The site on this SDR family NAD(P)-dependent oxidoreductase, from an unclassified Marinobacterium, posed the problem of covering a largely nonpolar helical surface while accommodating the charged side chains around it. Variants of a 65-residue minibinder were ranked against it, each made from and compared with the best design so far. All structures and outcomes were computed, and none was measured at the bench.

Target sequence: MKHILITGASPGGIGYHCALRLKEQGYRVVGTVRTAEDAETLVSRGIPTVHMEMSDYASINSGFNDAMVLLDNRIDVVFQNAGFGQAGFVEDLPVEAFEEQFKVNVFGLHQLNTLVIPYMRQQGEGRIVIHSSVLGFVGMACRGAYVASKYALEGMVQSMRVEMKGSGIEFSLLNTGPVESRFRANALKALLKHVNVERSVNKDIYNETVLPRLNKPDHESTGNYPQEYVFKALDHAINARKPKANYYITPPTKALFWLEKLLPKHQLDRLLRIVDR

Starting binder sequence: SEEELDMDDTSTLAAARRMFRRFLRKYAGQGPMTPEERLEDFVLYVLAHLFGSEEEFAEVRRRRR

Here is the predicted structure of the unmutated complex.
């Protein structure tokens, strides 16, 4: 029976869906949450929880220690799913917006890895699955802080795969495309926290395009894929004898992977501008 | 078989080909296109499925003609 830690397991999200599906398959699953309310929901579904705020290194340390008690001091899989997206044109974002983005998506994730890896090395085996994005290999307007954080993960994980060959630890990245999530509401909150729309040279674009798009209810999004698509990739990453370095999740993500390699950068940039009006 | 669901580059390429065939079935023959224009329309189709909608792609395609 595999012992699994999932970060960012708040109800309604991809981590929550994956936690439920892994529990159904008989695994020992611990989820991380940031509120008592979310903890109660997961516990009611039979998933023990720990508190972990990825921007708070002390909470990562204490949350990991609590998780290892619940996992009987063994960890076979960590699914690093916690994260958020900072919206806004890069020029409009104060440095603290980038600091917060990287603290959650990159630095906190790294901190947890440093706690997990010694256990997996002593066990002689482990799977570290990191939730990246389609935006880990393609940039888009008004998403540059989030894009930068996911590109950072792509490079960091490649270095670790090279460094740790022969350790028994496998690293996989999940490059998720348009999957149902609560990402839009969090991105709107982050934009309003850091961006002074009224003082931006991009004011018209924010008011006419960005804010309306971020205010759309999730059910109005077309082309979104079920969260089960992420679980299928996760399931393969944790159980396959030869897990992949990257899982490109959804057909349009797989297509864009090839198109990004084939197109000159300025041509892709122009086409991205057309879609992102 | 199911063991070949290791999701290698061949699997990713097959998914890209299927999406391209779907695009051709829906939009081929809707006006003359050079090979470059066809490639760009396919890229926009893919981007619309990632970041927008197919309805938005149809509108964008119409304006480009």
């Amino acid at each position: 029976m595999k012992h699994i830690l999932i970060t960012g397991a708040s109800p309604g999200g991809i981590g929550y869906h994956c936690a439920l599906r892994l529990k159904e398959q008989g695994y020992r699953v611990v989820g991380t949450v940031r509120t008592a309310e979310d903890a109660e929901t997961l516990v009611s579904r039979g998933i023990p929880t720990v508190h972990m705020e990825m921007s708070d290194y002390a909470s990562i340390n204490s949350g990991f220690n609590d998780a290892m008690v619940l996992l009987d001091n063994r960890i076979d899989v960590v699914f690093q799913n916690a994260g958020f997206g900072q919206a806004g044109f890069v020029e409009d974002l104060p440095v603290e917006a980038f600091e917060e983005q990287f603290k959650v998506n990159v630095f906190g994730l790294h901190q947890l890895n440093t706690l997990v890896i010694p256990y997996m090395r002593q066990q002689g085996e482990g799977r570290i699955v990191i939730h990246s994005s389609v935006l880990g290999f393609v940039g888009m307007a008004c998403r540059g802080a989030y894009v930068a954080s996911k590109y950072a993960l792509e490079g960091m994980v490649q270095s670790m795969r090279v460094e740790m060959k022969g350790s028994g630890i496998e690293f996989s990245l999940l490059n998720t495309g348009p999957v149902e999530s609560r990402f839009r509401a969090n991105a709107l909150k982050a934009l309003l926290k850091h961006v002074n729309v009224e003082r931006s040279v991009n004011k018209d674009i924010y008011n006419e395009t960005v804010l309306p798009r971020l205010n759309k209810p999730d059910h109005e999004s077309t082309g979104n894929y079920p969260q089960e698509y992420v679980f299928k990739a996760l399931d393969h990453a944790i159980n396959a004898r030869k897990p992949k370095a990257n899982y490109y999740i959804t057909p349009p993500t797989k297509a864009l992977f090839w198109l990004e390699k084939l197109l000159p950068k300025h041509q892709l940039d122009r086409l991205l501008r057309i879609v992102d009006r | 078989s199911e063991e070949e669901l290791d999701m290698d580059d061949t699997s990713t390429l097959a998914a890209a080909r299927r999406m391209f065939r779907r695009f051709l079935r829906k939009y081929a023959g809707q006006g003359p296109m050079t090979p470059e224009e066809r490639l760009e329309d396919f890229v926009l189709y893919v981007l619309a499925h990632l970041f927008g909608s197919e309805e938005e792609f149809a509108e964008v395609r119409r304006r480009r003609r």

In the starting model, the binder's third helix laid V43, L44, V46, L47 and L50 across a target surface that included P252, L256, L259 and L271. Its second helix lay beside target K254 to W258.

The first step, V46->A + V60->M, ranked far lower than the start. Binder V46 had nestled among target P252, A255, L256 and L259, while V60, in the fourth helix, had met target I274. The variant could not be placed reliably. Alanine may have left a central hollow, although the replacements were not tested separately.

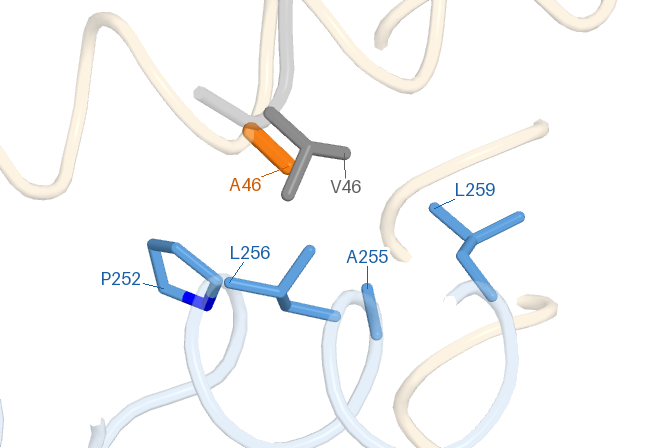
V46->A is shown among target P252, A255, L256 and L259, with the old side chain gray, the new one orange and target residues blue. Dashes in these pictures mark polar contacts in a single prediction; the text follows the consensus of the predictions, so the two can differ.

For F42->Y + R63->G, the predicted effect was negative. Binder position 42, in the third helix, touched target L259 with either ring, and position 63 had no stable contact before or after, but the pose moved. A hydroxyl beside leucine or a flexible glycine in the fourth helix could have been responsible.

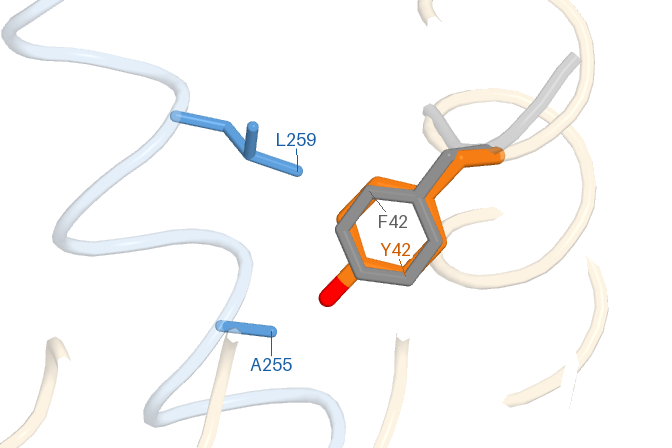
F42->Y is shown beside target A255 and L259.

With M7->D + L50->F, predicted binding was improved, and both replacements were carried forward. Binder F50 kept the leucine's contacts with target V134, P252, T253 and L256 and also reached loop residues M140, G177 and P178. Its neighbour F51 exchanged target V134 and L135 for V275 and D276. Wider coverage by the ring was a plausible cause, although D7, which like M7 made no lasting contact from the first helix, could not be excluded.

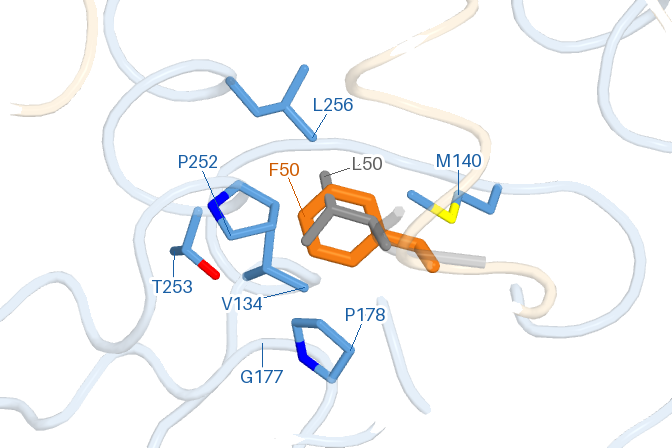
L50->F is shown with target V134, M140, G177, P178, P252, T253 and L256.

The replacement L44->G was predicted to be severely harmful. Binder L44 had rested against target L271 and I274, and the glycine variant had no dependable pose. Glycine probably both removed nonpolar cover and loosened the third helix.

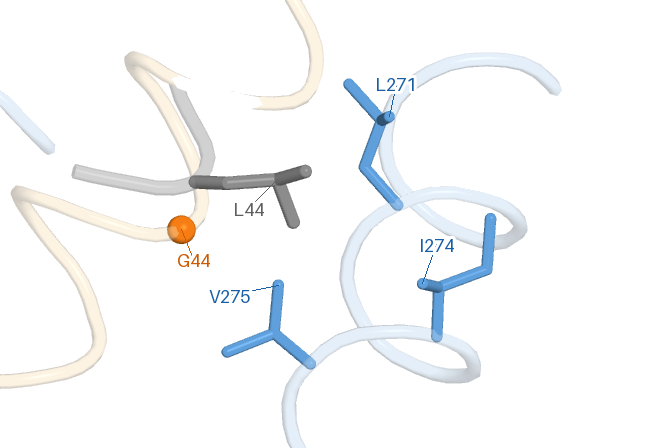
L44->G is shown opposite target L271, I274 and V275.

Next, V43->L underperformed in silico by a wide margin. Leucine met the same target residues as valine, L259, L263 and L271, but elsewhere binder V46 lost target L256, F50 lost G177 and V60 lost V275, which binder L44 now touched. This suggested a closely fitted position where an extra carbon displaced the surrounding interface.

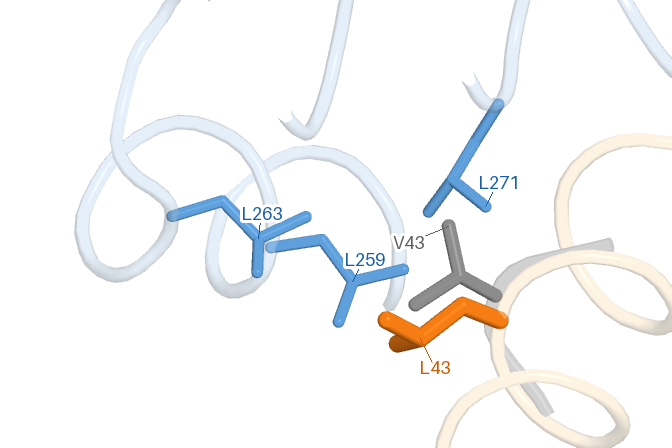
V43->L is shown among target L259, L263 and L271.

Predicted binding was reduced by V43->M + F51->K. Methionine retained the partners of binder V43. Lysine, in place of F51, gave up target M140, kept V275 and formed a salt bridge with D276, but lay near the positive target R213. Repulsion, lost aromatic contact or crowding at position 43 may have outweighed the new charge pair.

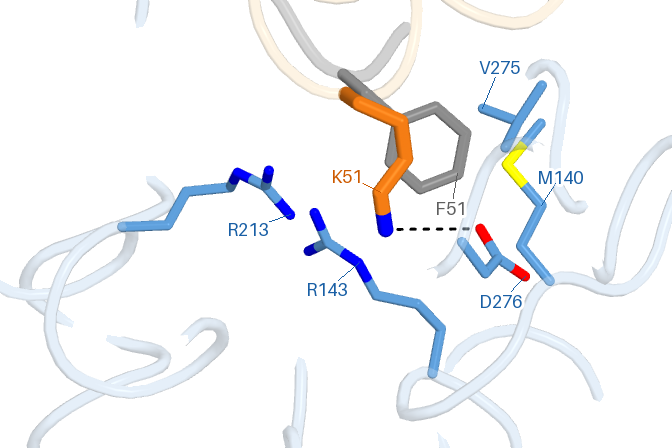
F51->K is shown with target M140, R143, R213, V275 and D276.

The pair D7->Q + A15->Q ranked lower than the best design so far. Binder Q7 only grazed target K244, where aspartate had held no stable contact, and Q15 in the second helix lay against target K254 as alanine had. These contacts did not explain the decline.

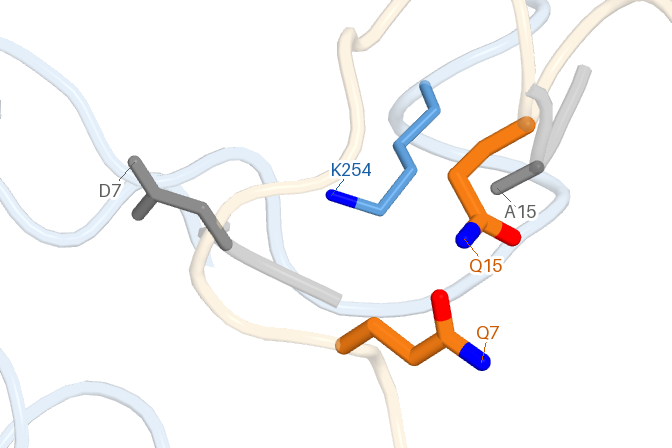
D7->Q + A15->Q is shown with target K254, the old binder superimposed on the new pose.

The replacement L13->E was predicted to be helpful and was retained. In the second helix, glutamate leaned on target W258 as leucine had, and binder A16 gained contact with the same ring. Glutamate's methylene groups may have preserved the contact while its carboxylate better suited a partly exposed edge.

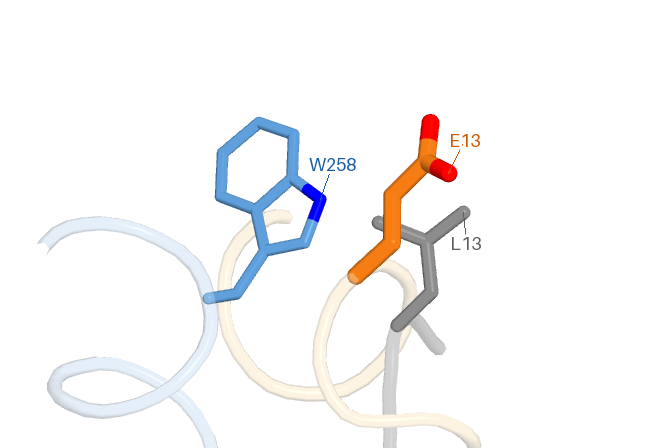
L13->E is shown beside target W258.

The predicted effect of E2->A + L44->Y was strongly negative. Binder position 2 had no stable partner in either form. Tyrosine added target V275 to the leucine's L271 and I274, but hydrogen bonds from binder E40 to target Q267 and from binder R63 to the I274 backbone disappeared, as did the contact of binder V60 with V275. The larger ring seemed to gain room at its neighbours' expense.

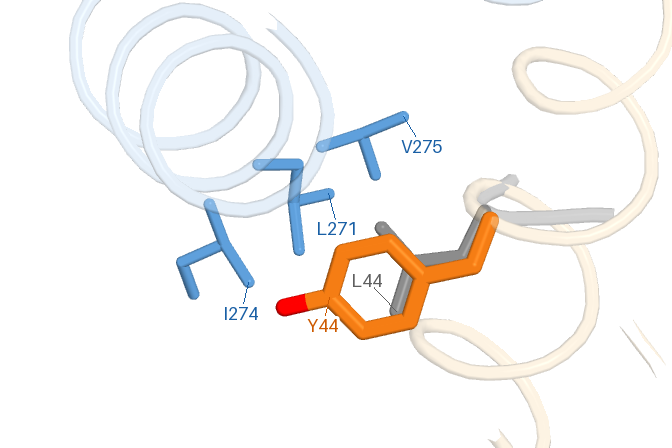
L44->Y is shown against target L271, I274 and V275.

After E4->F + T10->D, predicted binding was essentially unchanged, and neither loop replacement was kept. Binder F4, like the glutamate, found no regular partner. At position 10, a glancing contact with target K254 became a backbone hydrogen bond, with no evident net benefit.

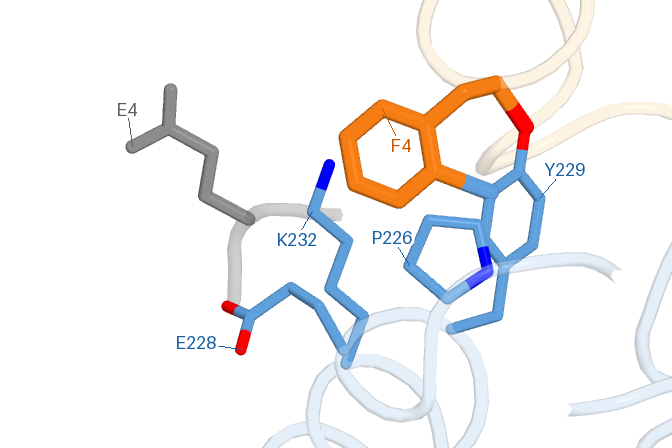
E4->F is shown with target P226, E228, Y229 and K232, the old binder superimposed on the new pose.

The step A48->F + F50->L outperformed the best design so far in silico and took its place. In the third helix, F48 settled against target V275, which alanine had only brushed. The restored L50 kept target P252, T253 and L256 but released the loop residues, while binder F51 regained target V134 and binder D8 formed a backbone hydrogen bond to target K244. Aromatic bulk may have been better placed at 48 than at 50, but neither replacement was isolated.

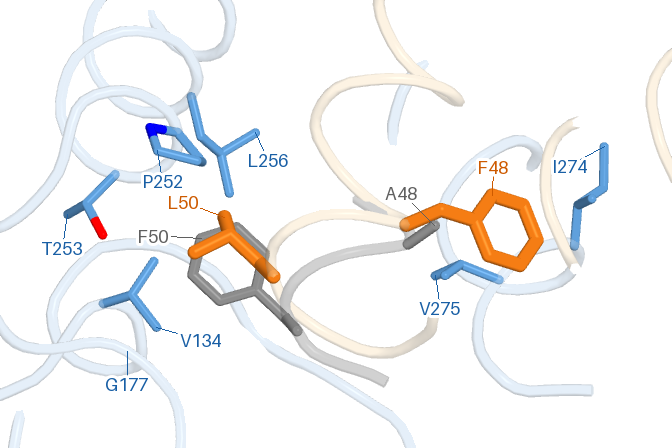
A48->F + F50->L is shown with target V134, G177, P252, T253, L256, I274 and V275.

The combination F48->L + F51->V was predicted to be harmful. Binder L48 still touched target V275, whereas V51 kept M140 and met V275 but no longer reached V134 or L135. The smaller side chains probably covered this end of the site less fully.

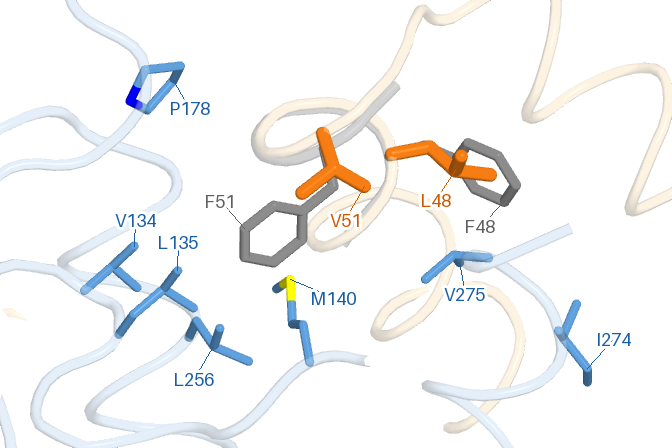
F48->L + F51->V is shown with target residues including V134, L135, M140 and V275.

With L44->W, the design ranked far lower. Tryptophan kept target L271 and I274 and added a hydrogen bond to the L271 backbone, so the contacts alone did not account for the loss. Together with the glycine and tyrosine variants, this implied that the position needed leucine's moderate size and aliphatic shape.

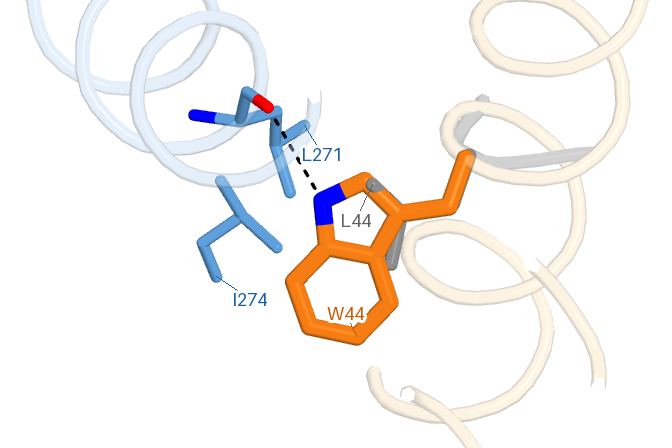
L44->W is shown beside target L271 and I274.

The pair L5->E + T12->E was predicted to be harmless, ranking about the same, and was not adopted. Binder E5 skimmed target H236 and K242, where leucine had by then no stable contact, and E12 kept threonine's contacts with target Y248, K254 and F257. Binder D8 lost its backbone hydrogen bond to target K244. This edge appeared to tolerate added negative charge.

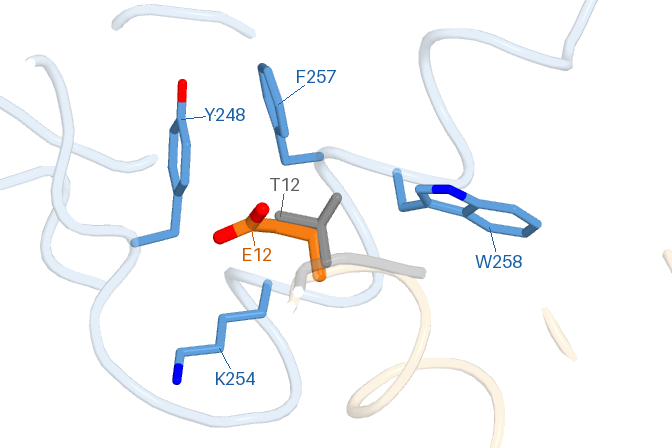
T12->E is shown with target Y248, K254, F257 and W258.

The best design overall carried M7->D + L13->E + A48->F, with position 50 returned to leucine. It ranked far higher than the start, and its interface was predicted with confidence.

Final binder sequence: SEEELDDDDTSTEAAARRMFRRFLRKYAGQGPMTPEERLEDFVLYVLFHLFGSEEEFAEVRRRRR

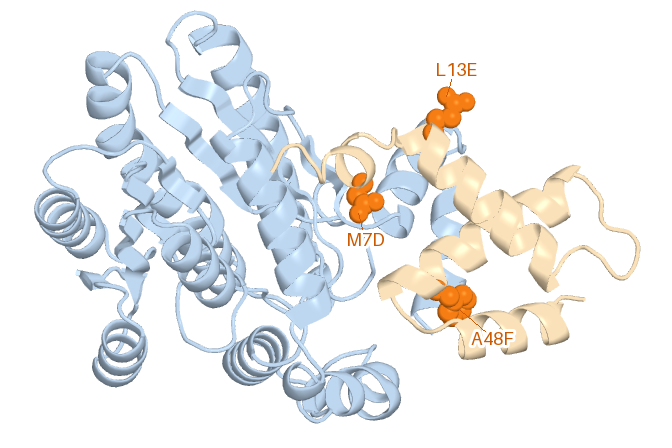
The final complex is shown with the target pale blue, the binder pale orange and side chains differing from the start as orange spheres.

Overall, the predictions favored a third helix with closely fitted aliphatic side chains, V43, L44, V46, L47 and L50, over target P252, L256, L259, L263, L271 and I274. They also favored phenylalanines at binder 48, against target V275, and at 51, against target V134, L135 and M140. Acidic residues suited the modelled margins, where binder E13 lay on target W258, and D9 and E40 paired with target K244 and R270. The changes to avoid, by these predictions, were longer side chains at 43 and glycine or large rings at 44, and, on the less certain evidence of paired replacements, alanine at 46 and lysine or valine at 51.